The starting design is a nanobody modelled against an anti-sigma factor antagonist from Finegoldia. Its three CDR loops sit over the target's N-terminal strand, with a helix on one side and a neighbouring strand on the other.

Target: MQLNYDIVTKDEIIVRVQGDLDINTCDEFRDDLLEEYNKNPKDIRIEATDLSFIDSTGLGALIKVYNEIKDNNHKIYIDNIKKHVNKVFTITEMDKIFVIKEI

Starting nanobody: EVQLVESGGGLVQPGGSLRLSCAASGFNVYYREMSWVRQAPGKGLEWVSYISPRKGTTNYADSVKGRFTISRDNSKNTLYLQMNSLRAEDTASYYCARPDFSTGELDVWGQGTLVTVSS

Backbone model:
């Protein structure tokens, strides 16, 4: 399964994602996102309209990113997430850590 | 604002070389698929080459394979097309373009740069 993503830094770090965030894709995604964060630390906003799937490894990657940024009082926003994908966050109570908006 | 600006076109003799540049702003070329397309006078659009996100895997139309090289300089946010062994049939306006990764349609285009291969 593939993950496509675009990362651009403006007033926030804006991340557009398409596909599956899982064991095959999560490490590269995490590493790229942290590299962009370390260049210019800001809040991270994930545009999730086209995010099809996330599992525990994908969620773990996002948690590792969060753990790196929380001490700077930065947050991860997840916009336009599909209801079935959001279940991973609600079941694990990660919707208390991330700022999430469903479609 | 997202923009692409092509440059480097001109008049060149058959067998000559040119390097086209495409300066991007408003997004990071490293994370996006990028393409060169061309349009000969009075003809439709022809895909020339592309470069993949991140790893930078390249692919070329058969008509240019072995003569043209797509590349990018991520520090300058710029895409290049090195054109060698130019032929008259390479005469065209050349555009860099960014496919939309949701639809695959070319959603951002430059203004184009004209390449004329003529004696």
């Amino acid at each position: 399964m593939q993950l496509n993503y675009d990362i651009v830094t403006k007033d926030e770090i804006i991340v557009r994602v398409q596909g599956d965030l899982d064991i095959n894709t999560c490490d590269e995604f995490r590493d790229d996102l942290l590299e962009e964060y370390n260049k210019n630390p800001k809040d991270i906003r994930i545009e999730a309209t086209d995010l099809s799937f996330i599992d525990s490894t994908g969620l773990g990657a996002l948690i590792k990113v969060y753990n790196e940024i929380k001490d700077n009082n930065h947050k991860i926003y997840i916009d336009n997430i599909k209801k079935h994908v959001n279940k991973v966050f609600t079941i694990t109570e990660m919707d208390k850590i991330f700022v999430i908006k469903e479609i | 604002e997202v923009q692409l600006v092509e440059s480097g076109g001109g008049l060149v003799q058959p067998g000559g070389s040119l390097r086209l540049s495409c300066a991007a702003s408003g997004f990071n070329v490293y994370y996006r698929e990028m393409s060169w397309v061309r349009q000969a006078p009075g003809k439709g659009l022809e895909w020339v080459s592309y470069i993949s996100p991140r790893k930078g895997t390249t692919n070329y139309a058969d008509s240019v394979k072995g003569r043209f090289t797509i590349s990018r300089d991520n520090s300058k946010n710029t895409l290049y097309l090195q054109m060698n062994s130019l032929r008259a049939e390479d005469t065209a306006s050349y555009y860099c373009a960014r496919p939309d990764f949701s639809t695959g349609e070319l959603d951002v285009w430059g203004q184009g740069t004209l390449v004329t291969v003529s004696s």

All structures and effects here are computed, not measured. Numbering runs sequentially along each chain, with no antibody scheme.

In CDR1, Tyr31 lies against target Tyr5, Asp6, Ile7, Asp32 and Glu36, hydrogen bonding to the last, while binder Arg32 forms a salt bridge with target Asp6. Arg54 in CDR2 rests on target Tyr5 and pairs with target Glu28. In CDR3, Phe101 covers target Tyr5, Asp6, Arg16 and Gln18. Each mutant changes the nanobody and is compared with the baseline, meaning the best design so far.

S102R, in CDR3, is predicted to favor complex formation. The serine hydrogen bonds to target Arg16 and Asp50, whereas arginine makes a salt bridge with Asp50. A better polar contact from the longer side chain plausibly outweighs the lost bonds, including one from the binder's Phe101 backbone to target Gln18. This becomes the baseline.

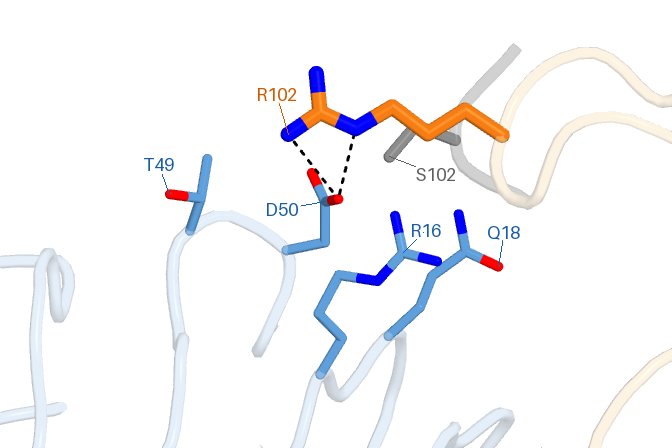
S102R near target Arg16, Gln18 and Asp50, with the old side chain gray, the new one orange and target residues blue. Dashes in these pictures mark polar contacts in a single prediction; the text goes by what most predictions agree on, which may be fewer bonds.

Y30R with F101G appears to impair modelled binding severely, and the pair is dropped. Binder Tyr30 only grazes target Asp32, but Phe101 now spans target Asn4, Tyr5, Asp6, Arg16 and Gln18. The mutant has no reliable pose. Losing that ring is the obvious suspect, though the two changes are not separated.

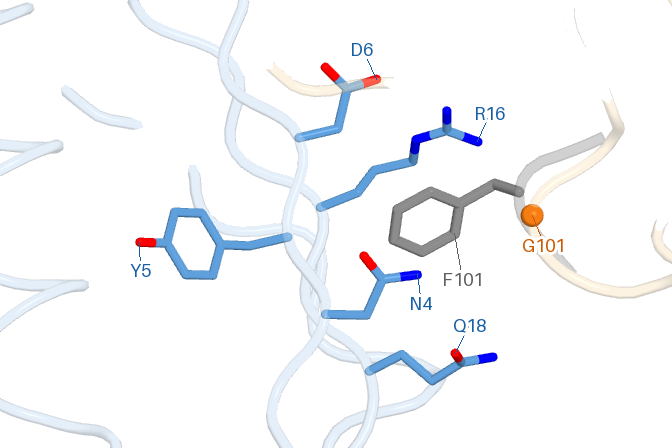
F101G overlaid on the earlier pose, by target Tyr5, Asp6, Arg16 and Gln18.

For Y31R, the predicted outcome is a large loss of affinity. The tyrosine fits between the target's first strand and helix, and with arginine the nanobody finds no convincing placement. Despite the nearby acids, a flexible cation seems a poor substitute for a flat ring.

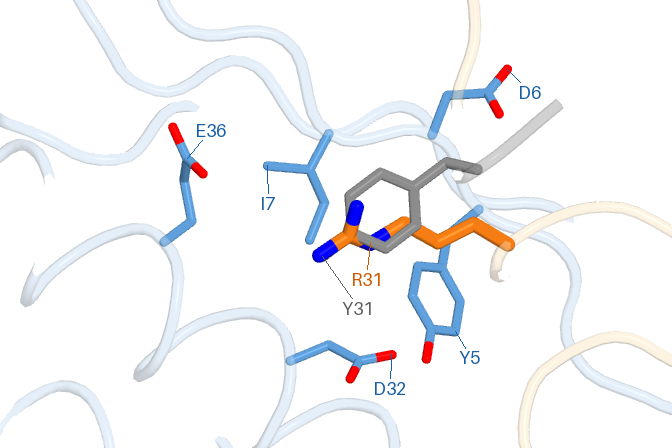
Y31R among target Tyr5, Asp6, Ile7, Asp32 and Glu36.

With F101L, the modelled interaction is far weaker than the baseline's. Leucine is still hydrophobic, yet no dependable complex emerges. It probably cannot cover the stretch from target Asn4 across to Gln18 as phenylalanine does.

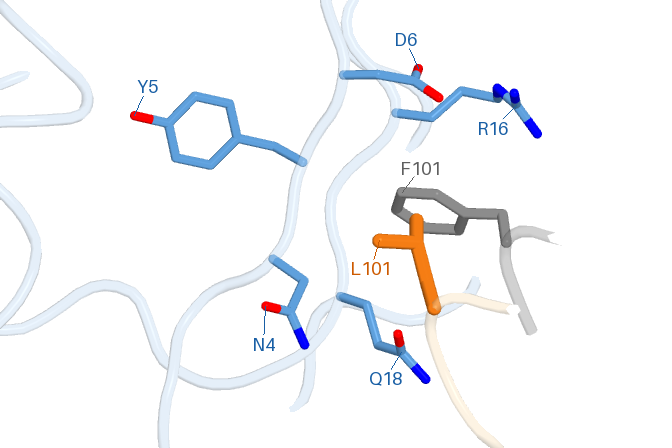
F101L beside target Asn4, Tyr5, Asp6, Arg16 and Gln18.

F101L with T103S strongly disfavors complex formation in the prediction. Binder Thr103 has no consistent target contact, and trimming it to serine does not restore a credible pose. The leucine alone is enough to account for that.

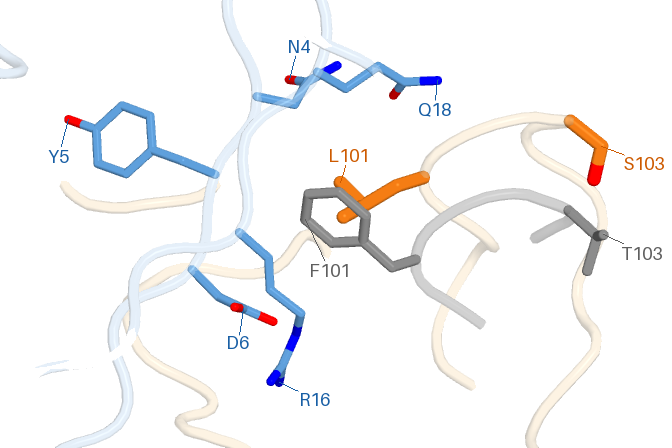
F101L and T103S, with target Tyr5, Asp6, Arg16 and Gln18.

Y30K with Y31F appears to improve predicted binding. Where Tyr30 hardly reached the helix, lysine forms salt bridges with target Asp32 and Glu35. Phe31 keeps the tyrosine's packing and gives up its hydrogen bond to target Glu36. Elsewhere, binder Asn28 and Arg54 gain hydrogen bonds to the backbone of target Ile7 and Leu3, respectively, and the Phe101 backbone bond returns. Lysine suits this acidic surface, but neither change can take sole credit. Both enter the baseline.

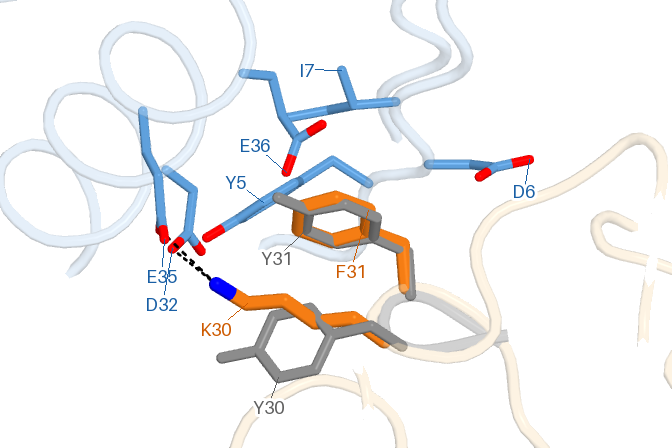
Y30K and Y31F with target Tyr5, Ile7, Asp32, Glu35 and Glu36.

The prediction for R54L with K55R, both in CDR2, is a steep drop in affinity. Arg54 hydrogen bonds to target Tyr5 and the Leu3 backbone and pairs with Glu28, which binder Lys55 merely brushes. The mutant cannot be placed with confidence. Leucine can make none of those polar contacts, so it is the likelier cause, although it is not tested alone.

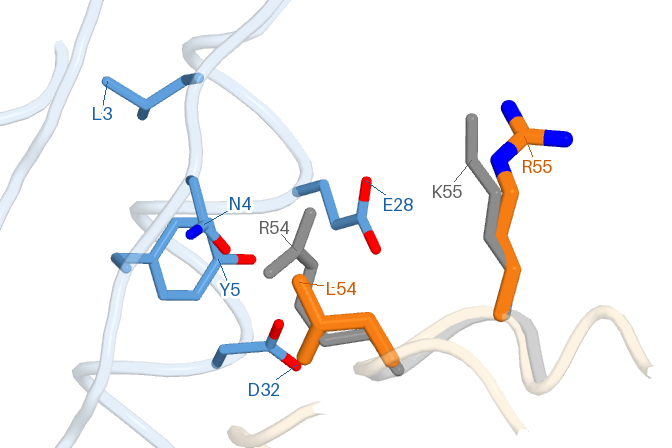
R54L and K55R overlaid on the earlier pose, near target Leu3, Tyr5 and Glu28.

The F31R mutant loses much of the baseline's computed strength. The ring's packing against target Tyr5, Ile7 and their acidic neighbours gives way to an uncertain pose. Since phenylalanine has no hydroxyl to lose, this points to the ring itself.

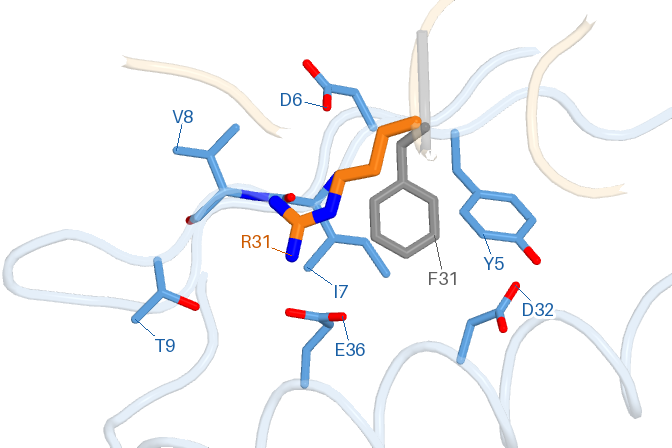
F31R overlaid on the earlier pose, among target Tyr5, Ile7, Asp32 and Glu36.

R102N is expected to leave complex formation essentially unaffected. The salt bridge to target Asp50 is traded for a hydrogen bond to Gln18, while the Phe101 backbone loses its own bond to that residue. Positive charge is apparently optional here if another good polar contact replaces it. The baseline keeps arginine.

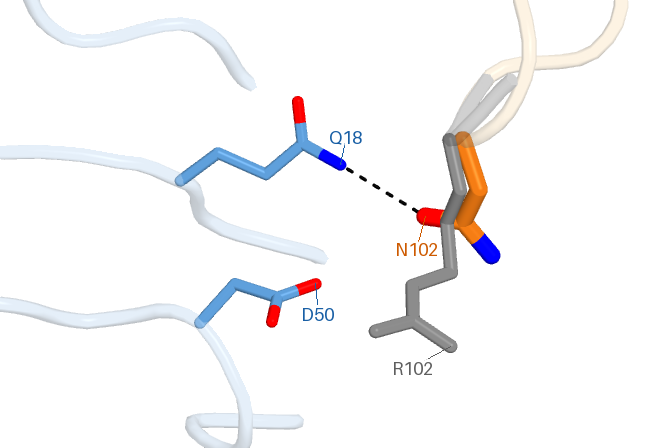
R102N with target Gln18 and Asp50.

P99G, in CDR3, appears to improve modelled binding. Neither proline nor glycine makes a steady target contact, and the Phe101 backbone bond to target Gln18 disappears, so the contacts do not explain the gain. Glycine may let the loop settle more comfortably. It joins the baseline.

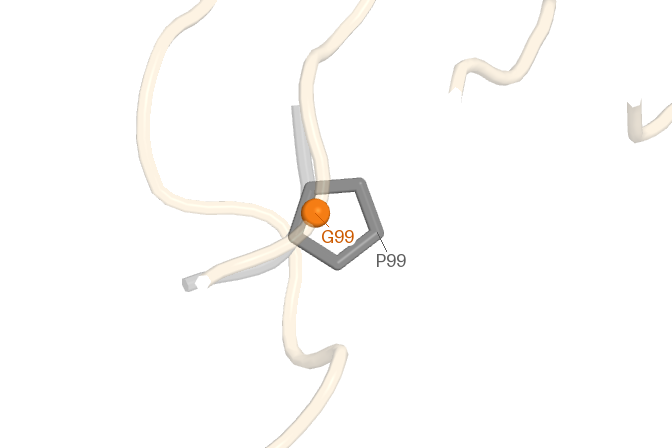
P99G, with no target residue close enough to draw.

For F101L on this new baseline, the predicted outcome is a heavy loss of affinity. Phenylalanine now touches target Val17 as well, and leucine again yields no trustworthy pose. Any extra loop freedom does not seem to make up for the missing ring.

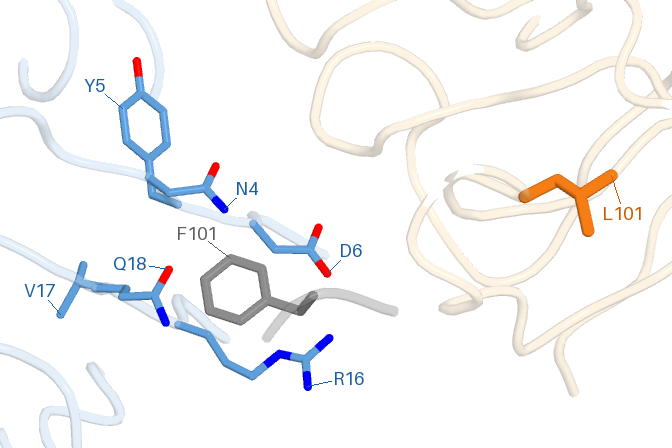
F101L overlaid on the earlier pose, by target Tyr5, Arg16, Val17 and Gln18.

With F27S, in CDR1, the computed interaction loses strength against the baseline. The phenylalanine only skims target Val8, and serine adds a hydrogen bond to target Asp6, as does the backbone of binder Asn28. Arg54 also comes to rest against target Glu28. However, Asn28 loses a bond to target Glu36, Phe31 leaves Asp6, and Arg54 releases the Leu3 backbone. Phe27 probably supports the shape of CDR1, so it stays.

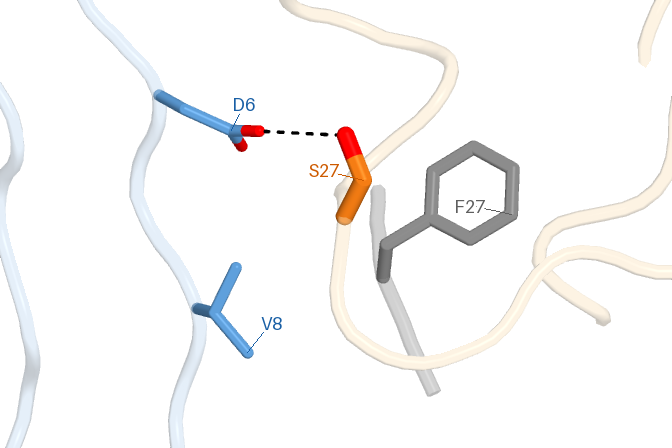
F27S near target Asp6 and Val8.

F101N is predicted to disfavor complex formation sharply. The broad contact across both target strands is replaced by no clear binding mode. A small amide presumably offers too little surface, even with polar partners such as target Gln18 nearby.

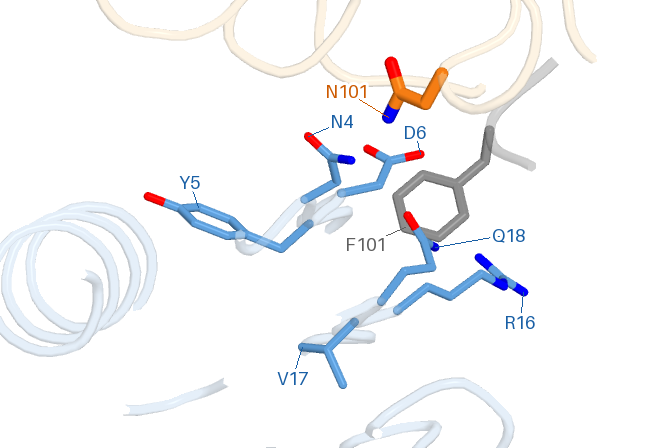
F101N with target Tyr5, Asp6, Arg16, Val17 and Gln18.

R32N, in CDR1, appears to impair predicted binding badly. The arginine lies against target Asp6 and pairs with it, at the price of sitting close to the like charge of target Arg16. Asparagine removes that repulsion but gives no reliable pose, suggesting the Asp6 contact matters more.

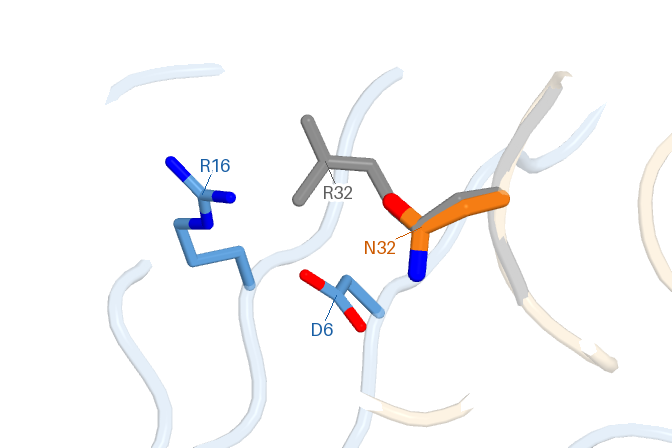
R32N overlaid on the earlier pose, beside target Asp6 and Arg16.

For R32L, the prediction is a large fall in affinity. Leucine could in principle pack against target Asp6, but it cannot form the salt bridge, and the placement is again uncertain. The site seems to need arginine's charge, its reach, or both.

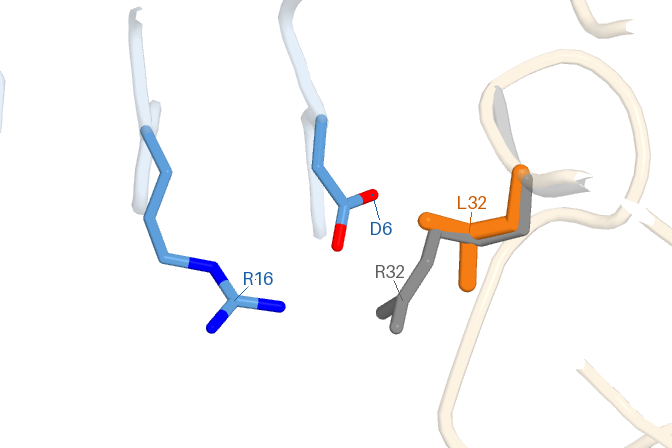
R32L overlaid on the earlier pose, beside target Asp6 and Arg16.

The R54H mutant makes a weaker modelled interaction than the baseline. Histidine still rests on target Tyr5 and hydrogen bonds to its backbone, but the Glu28 salt bridge and Leu3 bond are gone. Binder Lys30 also loses target Glu35. A shorter, mostly neutral side chain seems to do only part of arginine's job.

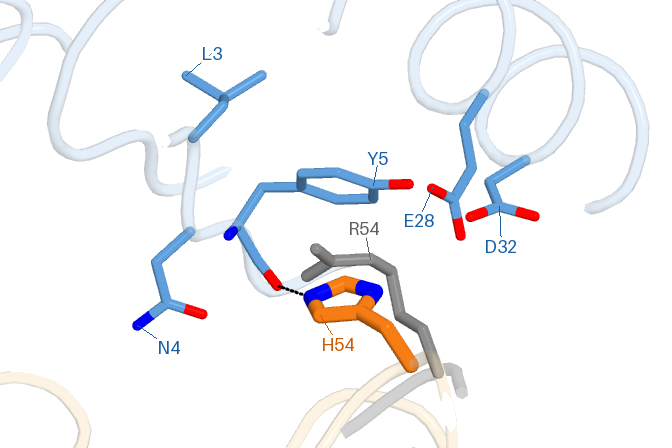
R54H with target Leu3, Tyr5 and Glu28.

F31V is expected to disfavor complex formation strongly. With valine, no convincing pose remains. It is probably too short to bridge from target Tyr5 and Ile7 to the helix, so hydrophobicity alone does not replace the ring.

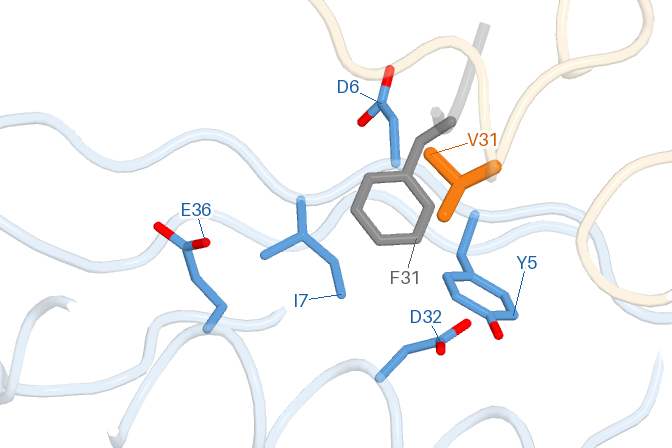
F31V among target Tyr5, Asp6, Ile7, Asp32 and Glu36.

G26I with F101V appears to impair computed binding greatly. Binder Gly26, in CDR1, has only a glancing contact with target Val8, whereas Phe101 is central, and the mutant has no dependable placement. Valine fits the pattern of smaller residues failing at 101, though isoleucine could also strain CDR1.

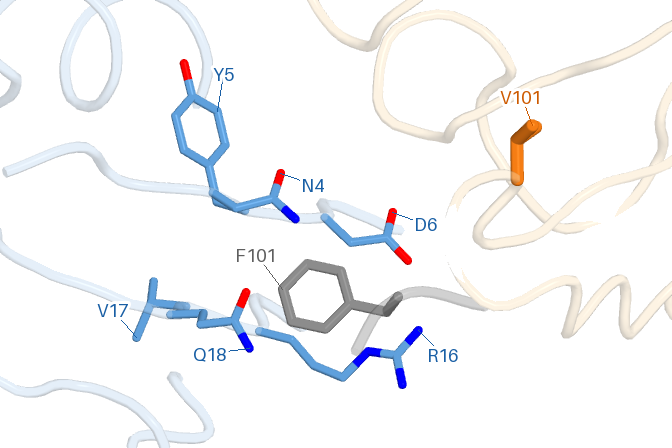
F101V overlaid on the earlier pose, by target Tyr5, Asp6, Arg16 and Gln18.

The best design overall carries Y30K, Y31F, P99G and S102R. It is predicted to bind far better than the start, although its modelled interface is only moderately confident.

Final nanobody: EVQLVESGGGLVQPGGSLRLSCAASGFNVKFREMSWVRQAPGKGLEWVSYISPRKGTTNYADSVKGRFTISRDNSKNTLYLQMNSLRAEDTASYYCARGDFRTGELDVWGQGTLVTVSS

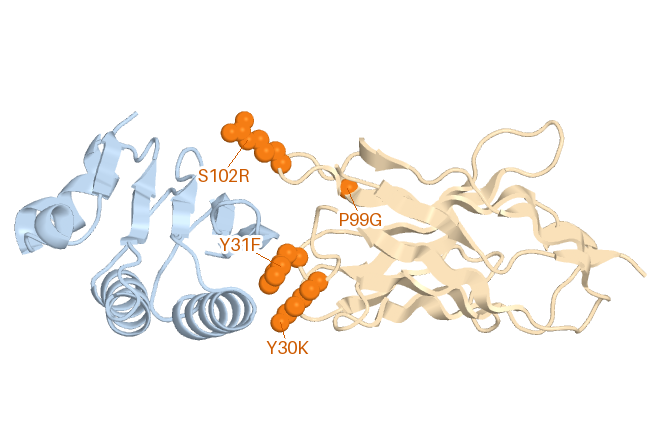
The final complex, with the target pale blue, the binder pale orange and the changed side chains as orange spheres.

For this target, the predictions favor two aromatic rings flanking the strand that carries Tyr5 and Asp6. Binder position 31 takes phenylalanine or tyrosine on the helix side, and position 101 wants phenylalanine reaching toward target Arg16, Val17 and Gln18. Around the rings, they favor long cations facing the target's acids: binder Arg32 at Asp6, Arg54 at Glu28 and, with less certain credit, Lys30 at Asp32 and Glu35. Position 102 accepts arginine or asparagine about equally. Phe27 and Gly99 are preferred despite little or no contact, perhaps for loop shape.

The predictions argue against replacing either ring with a smaller or charged side chain, and against shortening or neutralizing binder Arg32 or Arg54. They also warn against judging a change by a single hydrogen bond, since a design can gain one and fare worse, or lose one and fare better.